Q: The target is an Nlp family transcriptional regulator from Pseudovibrio: MTHTREDDMDSAEILFLLRKAGRSYAFVDRTYTLPKGTAVNTARQPHPRGEQALAKVLGLSPLNIWPSRYDASTGERLSPQPLENYRTQRILAQRQNVTPDLTCEAAA

The starting binder is a nanobody: EVQLVESGGGLVQTGDSLRLSCAASGSDIEKDVAAWFRQAPGKQRELVARVIFGDKIYYADFAKVRFTISRDTAKQTVYLQMSSLRPEDTAVYYCAVFIFLDRYWGQGTQVTVSS

Structure prediction before any mutation:
Amino acid sequence: MTHTREDDMDSAEILFLLRKAGRSYAFVDRTYTLPKGTAVNTARQPHPRGEQALAKVLGLSPLNIWPSRYDASTGERLSPQPLENYRTQRILAQRQNVTPDLTCEAAA
Amino acid sequence: EVQLVESGGGLVQTGDSLRLSCAASGSDIEKDVAAWFRQAPGKQRELVARVIFGDKIYYADFAKVRFTISRDTAKQTVYLQMSSLRPEDTAVYYCAVFIFLDRYWGQGTQVTVSS
């Protein structure tokens, strides 16, 4: 069976590994001639070229970084990706930006 | 050149334990993906377990309780400890390694579990 997004490295873990190598998401974009912001966005959702670029910079297989995006048996990238890999979380996060304050005196 | 050599298969009885070994040369099993697969007669090859960077491990449902994957990076060897073996575990067991996105197989080792 396939892995879920919970098995994937999150953007903070990827950043930690990049920083251990003296690199950054911006370095990945520049080195592989990717649009600005592509590598960081790849940590949050599927992007074929960003995945290869990040994996090469980290010296890891993309299967190690995002098990949910690749077939466990063949190693082939999934197409289409599992539904949970798509942006439903970003839509919810965007709606959260309009939520008013909730710091009330009852929180003491 | 990548070479994977499995060993440890054989004929055992129901309830027995067996440990399979896979000597991997030409790969870095700490950073590469290492896995065990099996193929029973007339069935498709199926994932048993895999270990990825950071010792993160995935098991197929049938293997979760009875099988343990591990690795010894100093020996470049991947293991599959199988316990409480059943006749339905009878299969050829294959070691696999993924280097980046390229998959490499061993020749396989036969495990036969009798009643």

Where do they meet?

A: Mainly along target residues Gln52 to Gly75, with another contact at the target's His3. All three binder CDR loops take part. Numbering is sequential along each chain, not by an antibody scheme. The structures and binding effects, however plausible, are computed rather than measured. Each candidate is built on and compared with the template, the best design so far.

Q: Do Tyr58 to Trp and Phe100 to Leu strengthen or weaken the complex?

A: They are predicted to weaken it greatly. In the template, CDR2's Tyr58 touches target His3, while CDR3's Phe100 nestles among target Gln52, Ala55, Lys56 and Pro62. The candidate has no reliable placement, so its contacts are unknown.

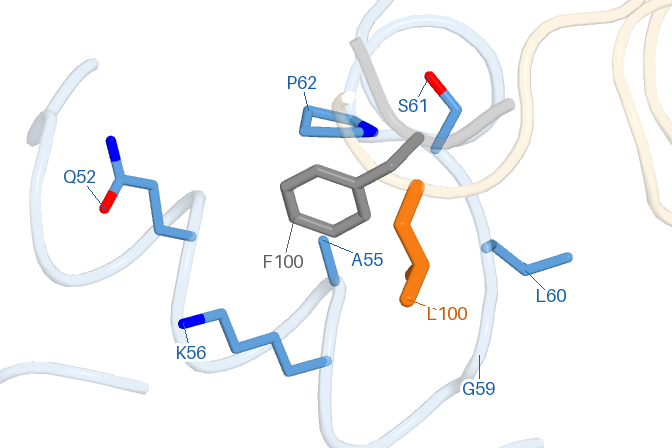
Phe100 to Leu near target Gln52, Lys56 and Pro62, with the old side chain gray, the new orange and target residues blue. The close-ups each come from a single predicted structure, whose polar contacts are dashed; some don't hold up in repeat predictions, and the text doesn't count them.

Q: Were the binder to carry Lys31 to Met, Ile52 to Thr and Tyr58 to Thr, how would it fare?

A: Likely far worse, with no dependable pose. The original residues rest against target Leu60, Asn64 and His3 respectively; the smaller threonines may cover too little surface.

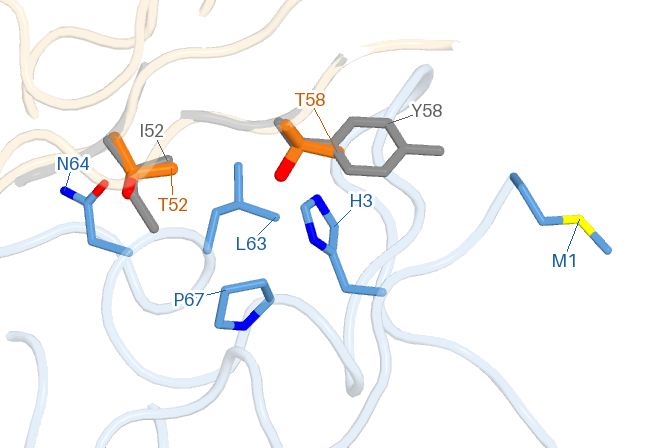
Tyr58 to Thr and Ile52 to Thr on the template's pose, near target His3 and Asn64.

Q: Can I order Phe100 to Tyr without risking binding?

A: No, predicted binding drops sharply and the placement becomes uncertain. Only a hydroxyl is added, suggesting that the site around target Ala55 and Pro62 tolerates a polar ring tip poorly.

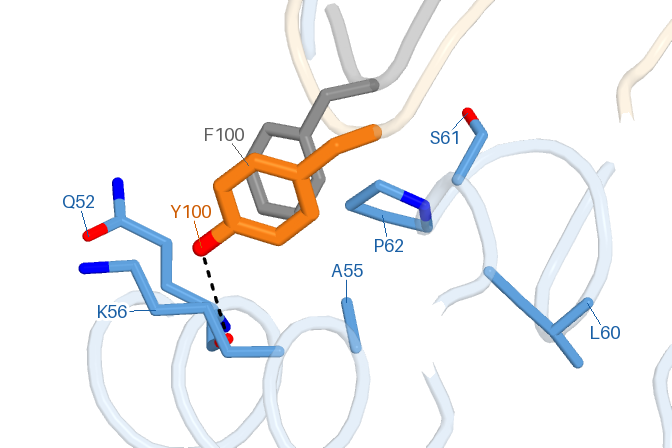
Phe100 to Tyr beside target Ala55 and Pro62.

Q: Will Arg103 to Gln let the binder engage more strongly?

A: No, much less strongly in the prediction, without a settled pose. Arg103 in CDR3 hydrogen-bonds to the target's Ser73 backbone, which the shorter, neutral glutamine may not reach.

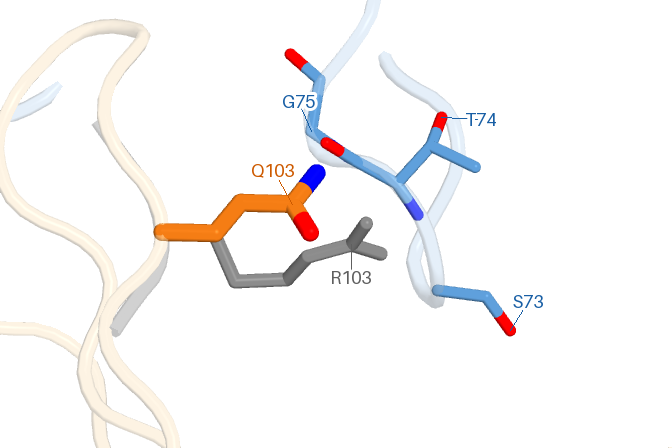
Arg103 to Gln on the template's pose, near target Ser73 and Thr74.

Q: Does Phe100 to Asn strengthen or weaken the complex?

A: It weakens the modelled complex severely, leaving no trustworthy arrangement. A small amide probably cannot replace the ring's packing against target Ala55 and Pro62.

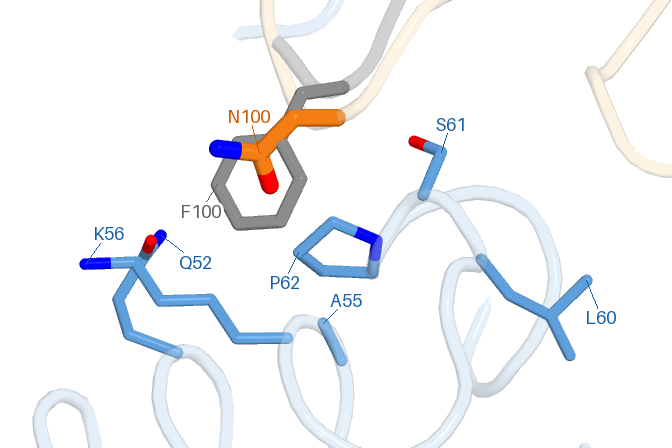
Phe100 to Asn among target Ala55, Lys56 and Pro62.

Q: How would Ile52 to Ser, Phe100 to Thr and Arg103 to Ser fare?

A: Likely far worse, with the pose unresolved. Side chains meeting target Asn64, Pro62 and Ser73 all shrink together, so none can be blamed alone.

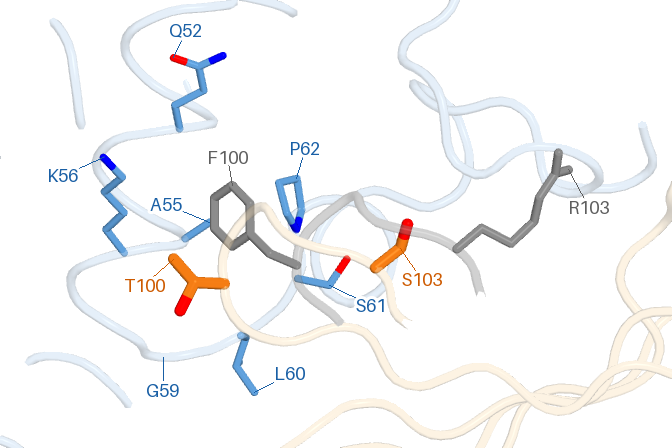
Phe100 to Thr and Arg103 to Ser, with target Lys56 and Pro62.

Q: Can I safely order Phe53 to Trp, Phe98 to Tyr and Leu101 to Pro?

A: No, binding is expected to fall steeply, and no clear pose emerges. The originals cover hydrophobic target residues, including Leu17, Leu63 and Pro62 respectively. The new proline might also distort CDR3.

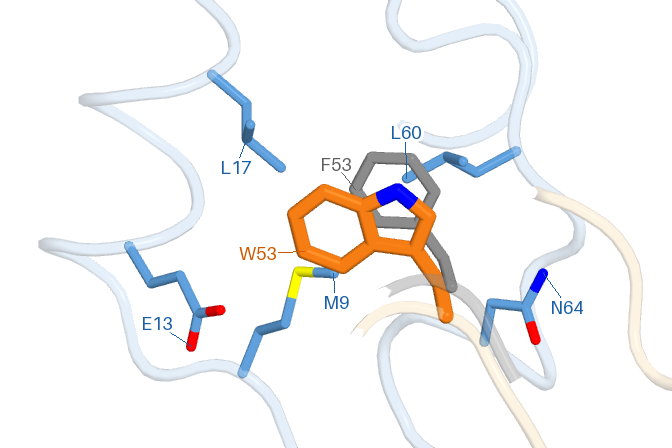
Phe53 to Trp near target Leu17, Leu60 and Asn64.

Q: Will Asp32 to Trp, Tyr58 to Glu and Leu101 to Tyr tighten binding?

A: No, predicted binding is far weaker and the placement doubtful. Binder Asp32 only grazes target Asn64, but Leu101 fits against target Pro62 and Tyr70, where a ring may be too bulky.

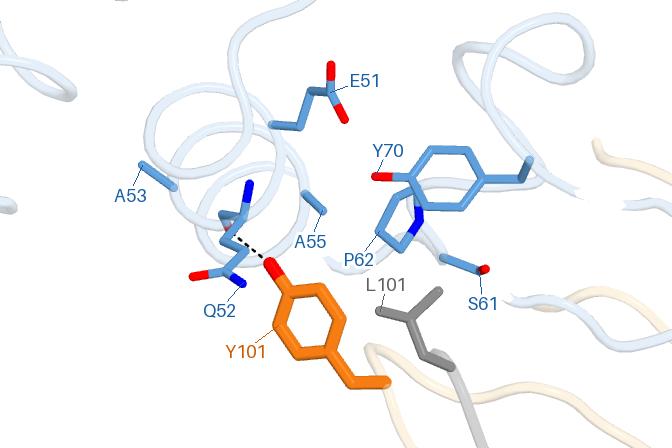
Leu101 to Tyr beside target Pro62 and Tyr70.

Q: Does Phe98 to Tyr alone strengthen or weaken the complex?

A: It is predicted to weaken it. This CDR3 ring keeps target Leu63 and Gly75 but trades contact with target Thr74 for a hydrogen bond to the neighboring Ser73 backbone. That bond may not repay stripping water from the hydroxyl.

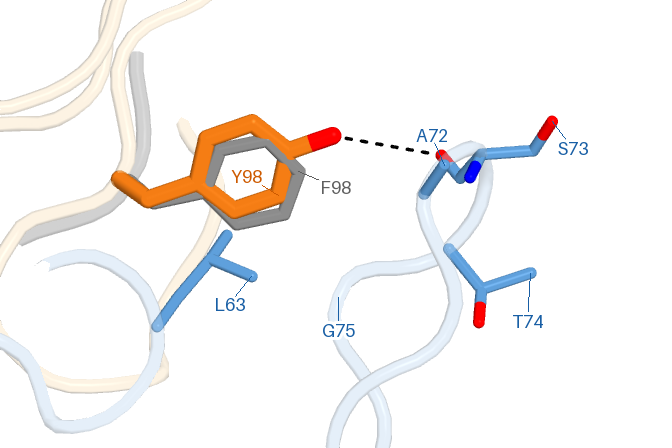
Phe98 to Tyr near target Leu63, Ser73 and Thr74.

Q: Were the binder to carry Tyr58 to Leu, how would it fare?

A: Likely better, and this becomes the template. Leucine lies against target Met1 instead of His3, and binder Arg50 also stops packing against that histidine. Pairing two nonpolar side chains may explain the gain.

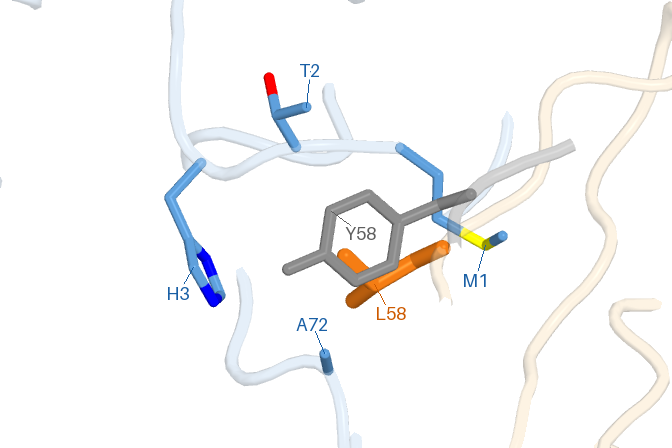
Tyr58 to Leu near target Met1 and His3.

Q: Can I order Asp32 to Gln, Ile57 to Leu and Arg103 to Lys without losing binding?

A: No, binding likely drops. Binder positions 32 and 57 make little or no contact either way. Lysine keeps the charge but bonds to the target backbone at Thr74 instead of Ser73, hinting that arginine's geometry matters.

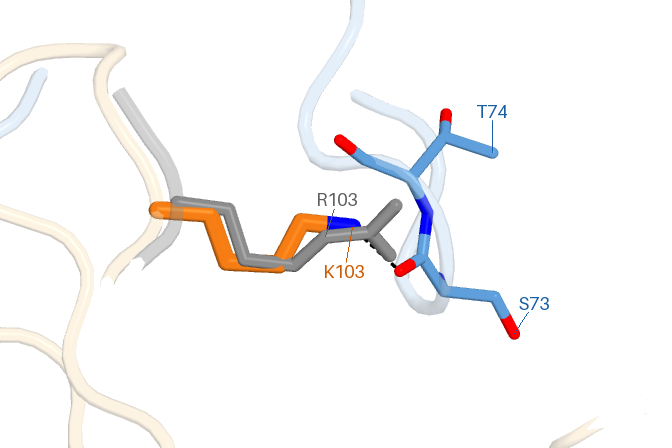
Arg103 to Lys beside target Ser73 and Thr74.

Q: Will the binder's Lys56 to Val make it engage more strongly?

A: No, far less strongly by prediction, with no convincing pose. This CDR2 lysine hydrogen-bonds to the target's Asp7 backbone, which valine's short, nonpolar side chain cannot do.

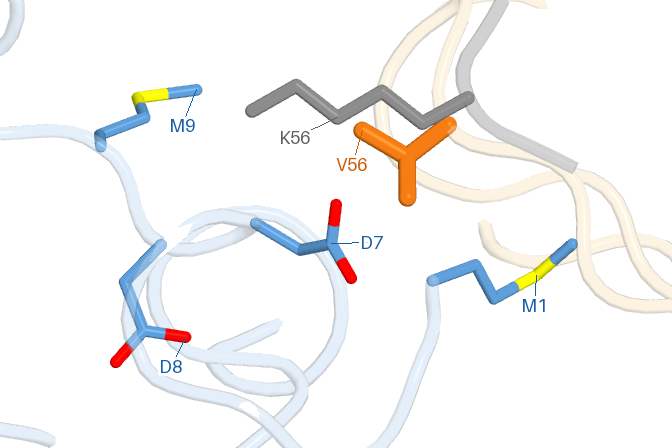
Binder Lys56 to Val on the template's pose, near target Asp7.

Q: Do Arg50 to Val, Ile52 to Trp and Leu101 to Tyr strengthen or weaken the complex?

A: They should weaken it greatly; the model cannot place this candidate reliably. The originals touch target Ala72, Pro67 and Tyr70, among others, and two larger rings may crowd that surface.

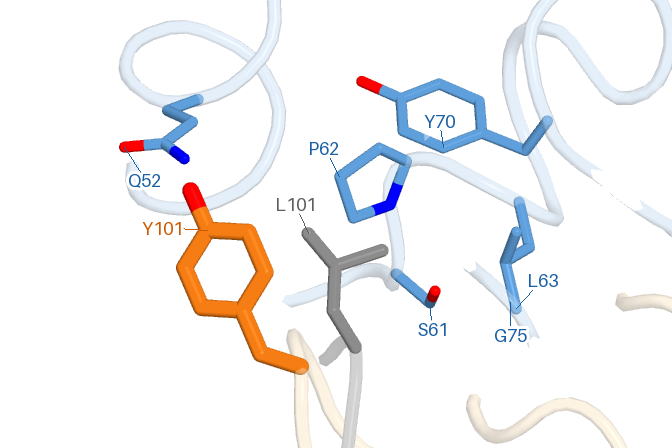
Leu101 to Tyr on the template's pose, near target Pro62 and Tyr70.

Q: How would Asp32 to Ser, Phe98 to Asn and Phe100 to Gln fare?

A: Likely far worse, with no firm placement. Both CDR3 phenylalanines become amides, presumably sacrificing hydrophobic packing around target Pro62 and Leu63.

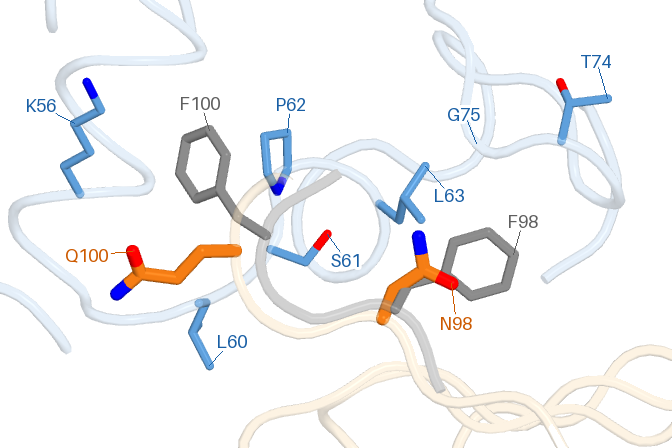
Phe100 to Gln and Phe98 to Asn on the template's pose, near target Pro62 and Leu63.

Q: Can I safely order Lys31 to Phe and Val33 to Asn?

A: No, predicted binding falls sharply and the binder sits differently. These CDR1 residues normally touch target Leu60 and Leu63. Now the phenylalanine finds no steady partner, and the asparagine merely brushes target Gln52.

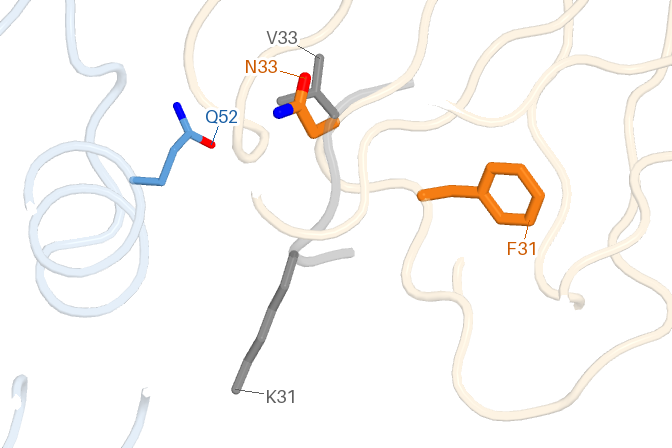
Lys31 to Phe and Val33 to Asn with target Gln52, the old binder overlaid on the new pose.

Q: Will Val33 to Pro and Phe100 to Trp let the binder engage more strongly?

A: Yes, far more strongly in the prediction, and both enter the template. Proline keeps target Leu63 and adds Asn64, which binder Ile52 releases. Tryptophan retains the backbone hydrogen bond to target Ser61 and now also leans on that residue, while leaving target Gln52. A broader ring and a stiffer CDR1 could both help, but neither substitution appears alone.

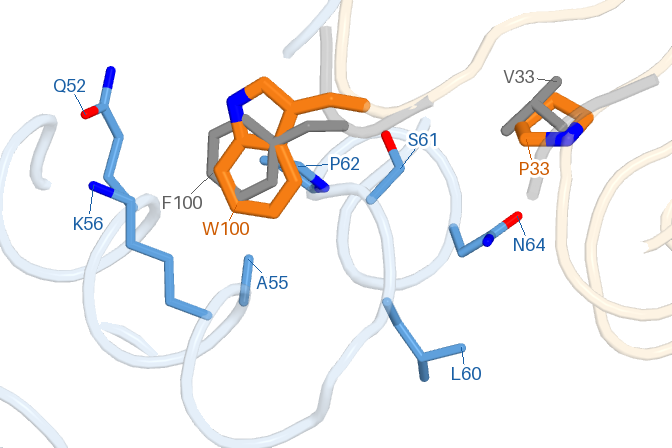
Phe100 to Trp and Val33 to Pro near target Ser61, Pro62 and Asn64.

Q: Do binder Lys31 to Arg, Ile57 to Thr and Leu58 to Tyr strengthen or weaken the complex?

A: They strengthen the modelled complex, giving a new template. Arginine adds hydrogen bonds to the target backbone at Leu58 and Gly59, while threonine makes no steady contact. The restored tyrosine spans target Met1, His3 and Asp7. Nearby, binder Arg50 switches its hydrogen bond from target Ala72 to His3, and binder Lys56 loses its bond to target Asp7. The new bonds from position 31 may contribute, though their effect is not isolated.

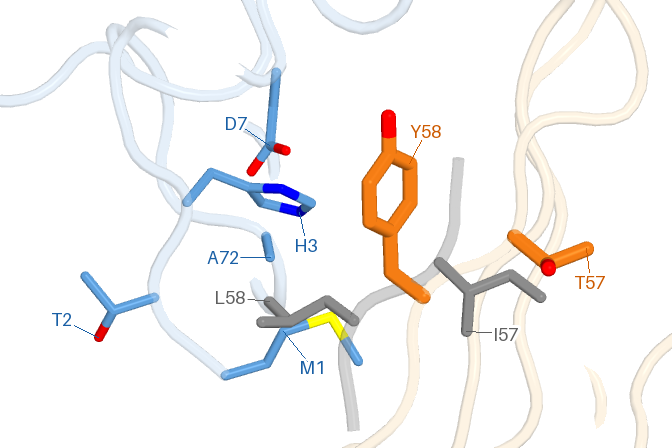
Binder Leu58 to Tyr and Ile57 to Thr near target Met1, His3 and Asp7.

Q: Were the binder to carry Pro33 to Thr, how would it fare?

A: Likely worse. Threonine hydrogen-bonds to target Asn64 but gives up proline's fit against target Ser61, Leu63 and Asn64. Packing seems worth more here.

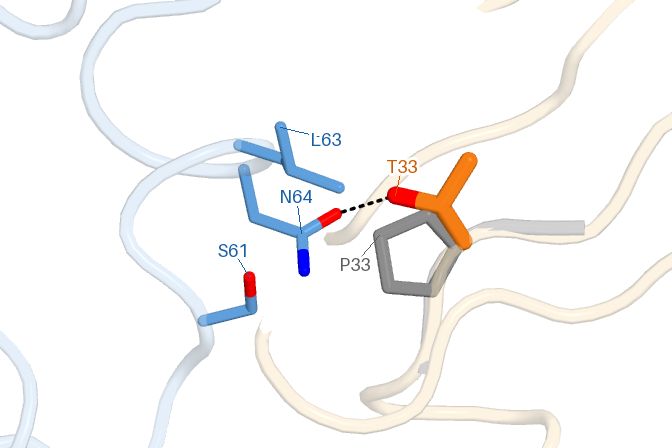
Pro33 to Thr beside target Ser61, Leu63 and Asn64.

Q: Can I order Tyr59 to Pro without losing binding?

A: Yes, predicted binding holds about steady, and the template stays unchanged. Either residue at this CDR2 position only skims target Met1.

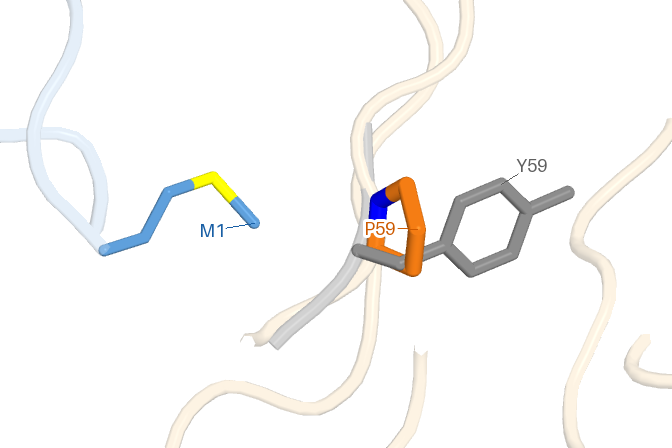
Tyr59 to Pro near target Met1.

Q: Which design is best overall?

A: This one, predicted to bind far better than the start: EVQLVESGGGLVQTGDSLRLSCAASGSDIERDPAAWFRQAPGKQRELVARVIFGDKTYYADFAKVRFTISRDTAKQTVYLQMSSLRPEDTAVYYCAVFIWLDRYWGQGTQVTVSS

It carries Lys31 to Arg, Val33 to Pro, Ile57 to Thr and Phe100 to Trp, and its interface is modelled with confidence.

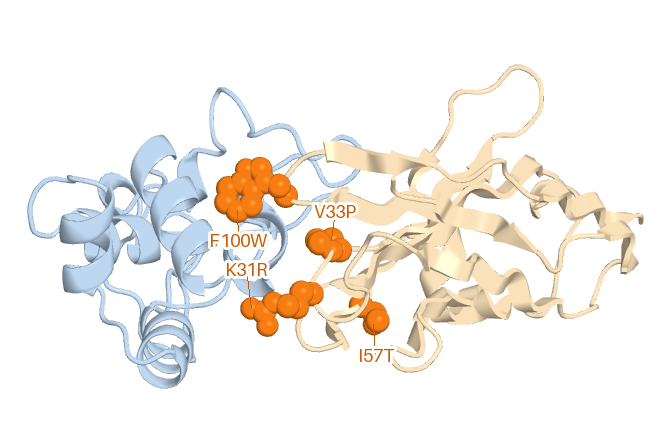
The final complex, target pale blue and binder pale orange, with side chains that differ from the start as orange spheres.

Q: What does this target want from a binder?

A: The predictions favor hydrophobic cover over target Leu60 to Asn64, supplied by binder Pro33, Phe53, Phe98, Leu101 and a large aromatic, Trp100. Around that core they favor long, positive binder side chains: Arg31 and Arg103 bond to the target backbone, and Lys56 forms a salt bridge with target Glu13 in the final design. Binder position 58 covers the target's N-terminus with leucine or tyrosine.

They disfavor small polar residues at binder position 100, added hydroxyls at 98 or 100, threonine in place of Pro33, and shortening Lys56 or Arg103. An extra hydrogen bond appears to be a poor trade when it costs packing in the core.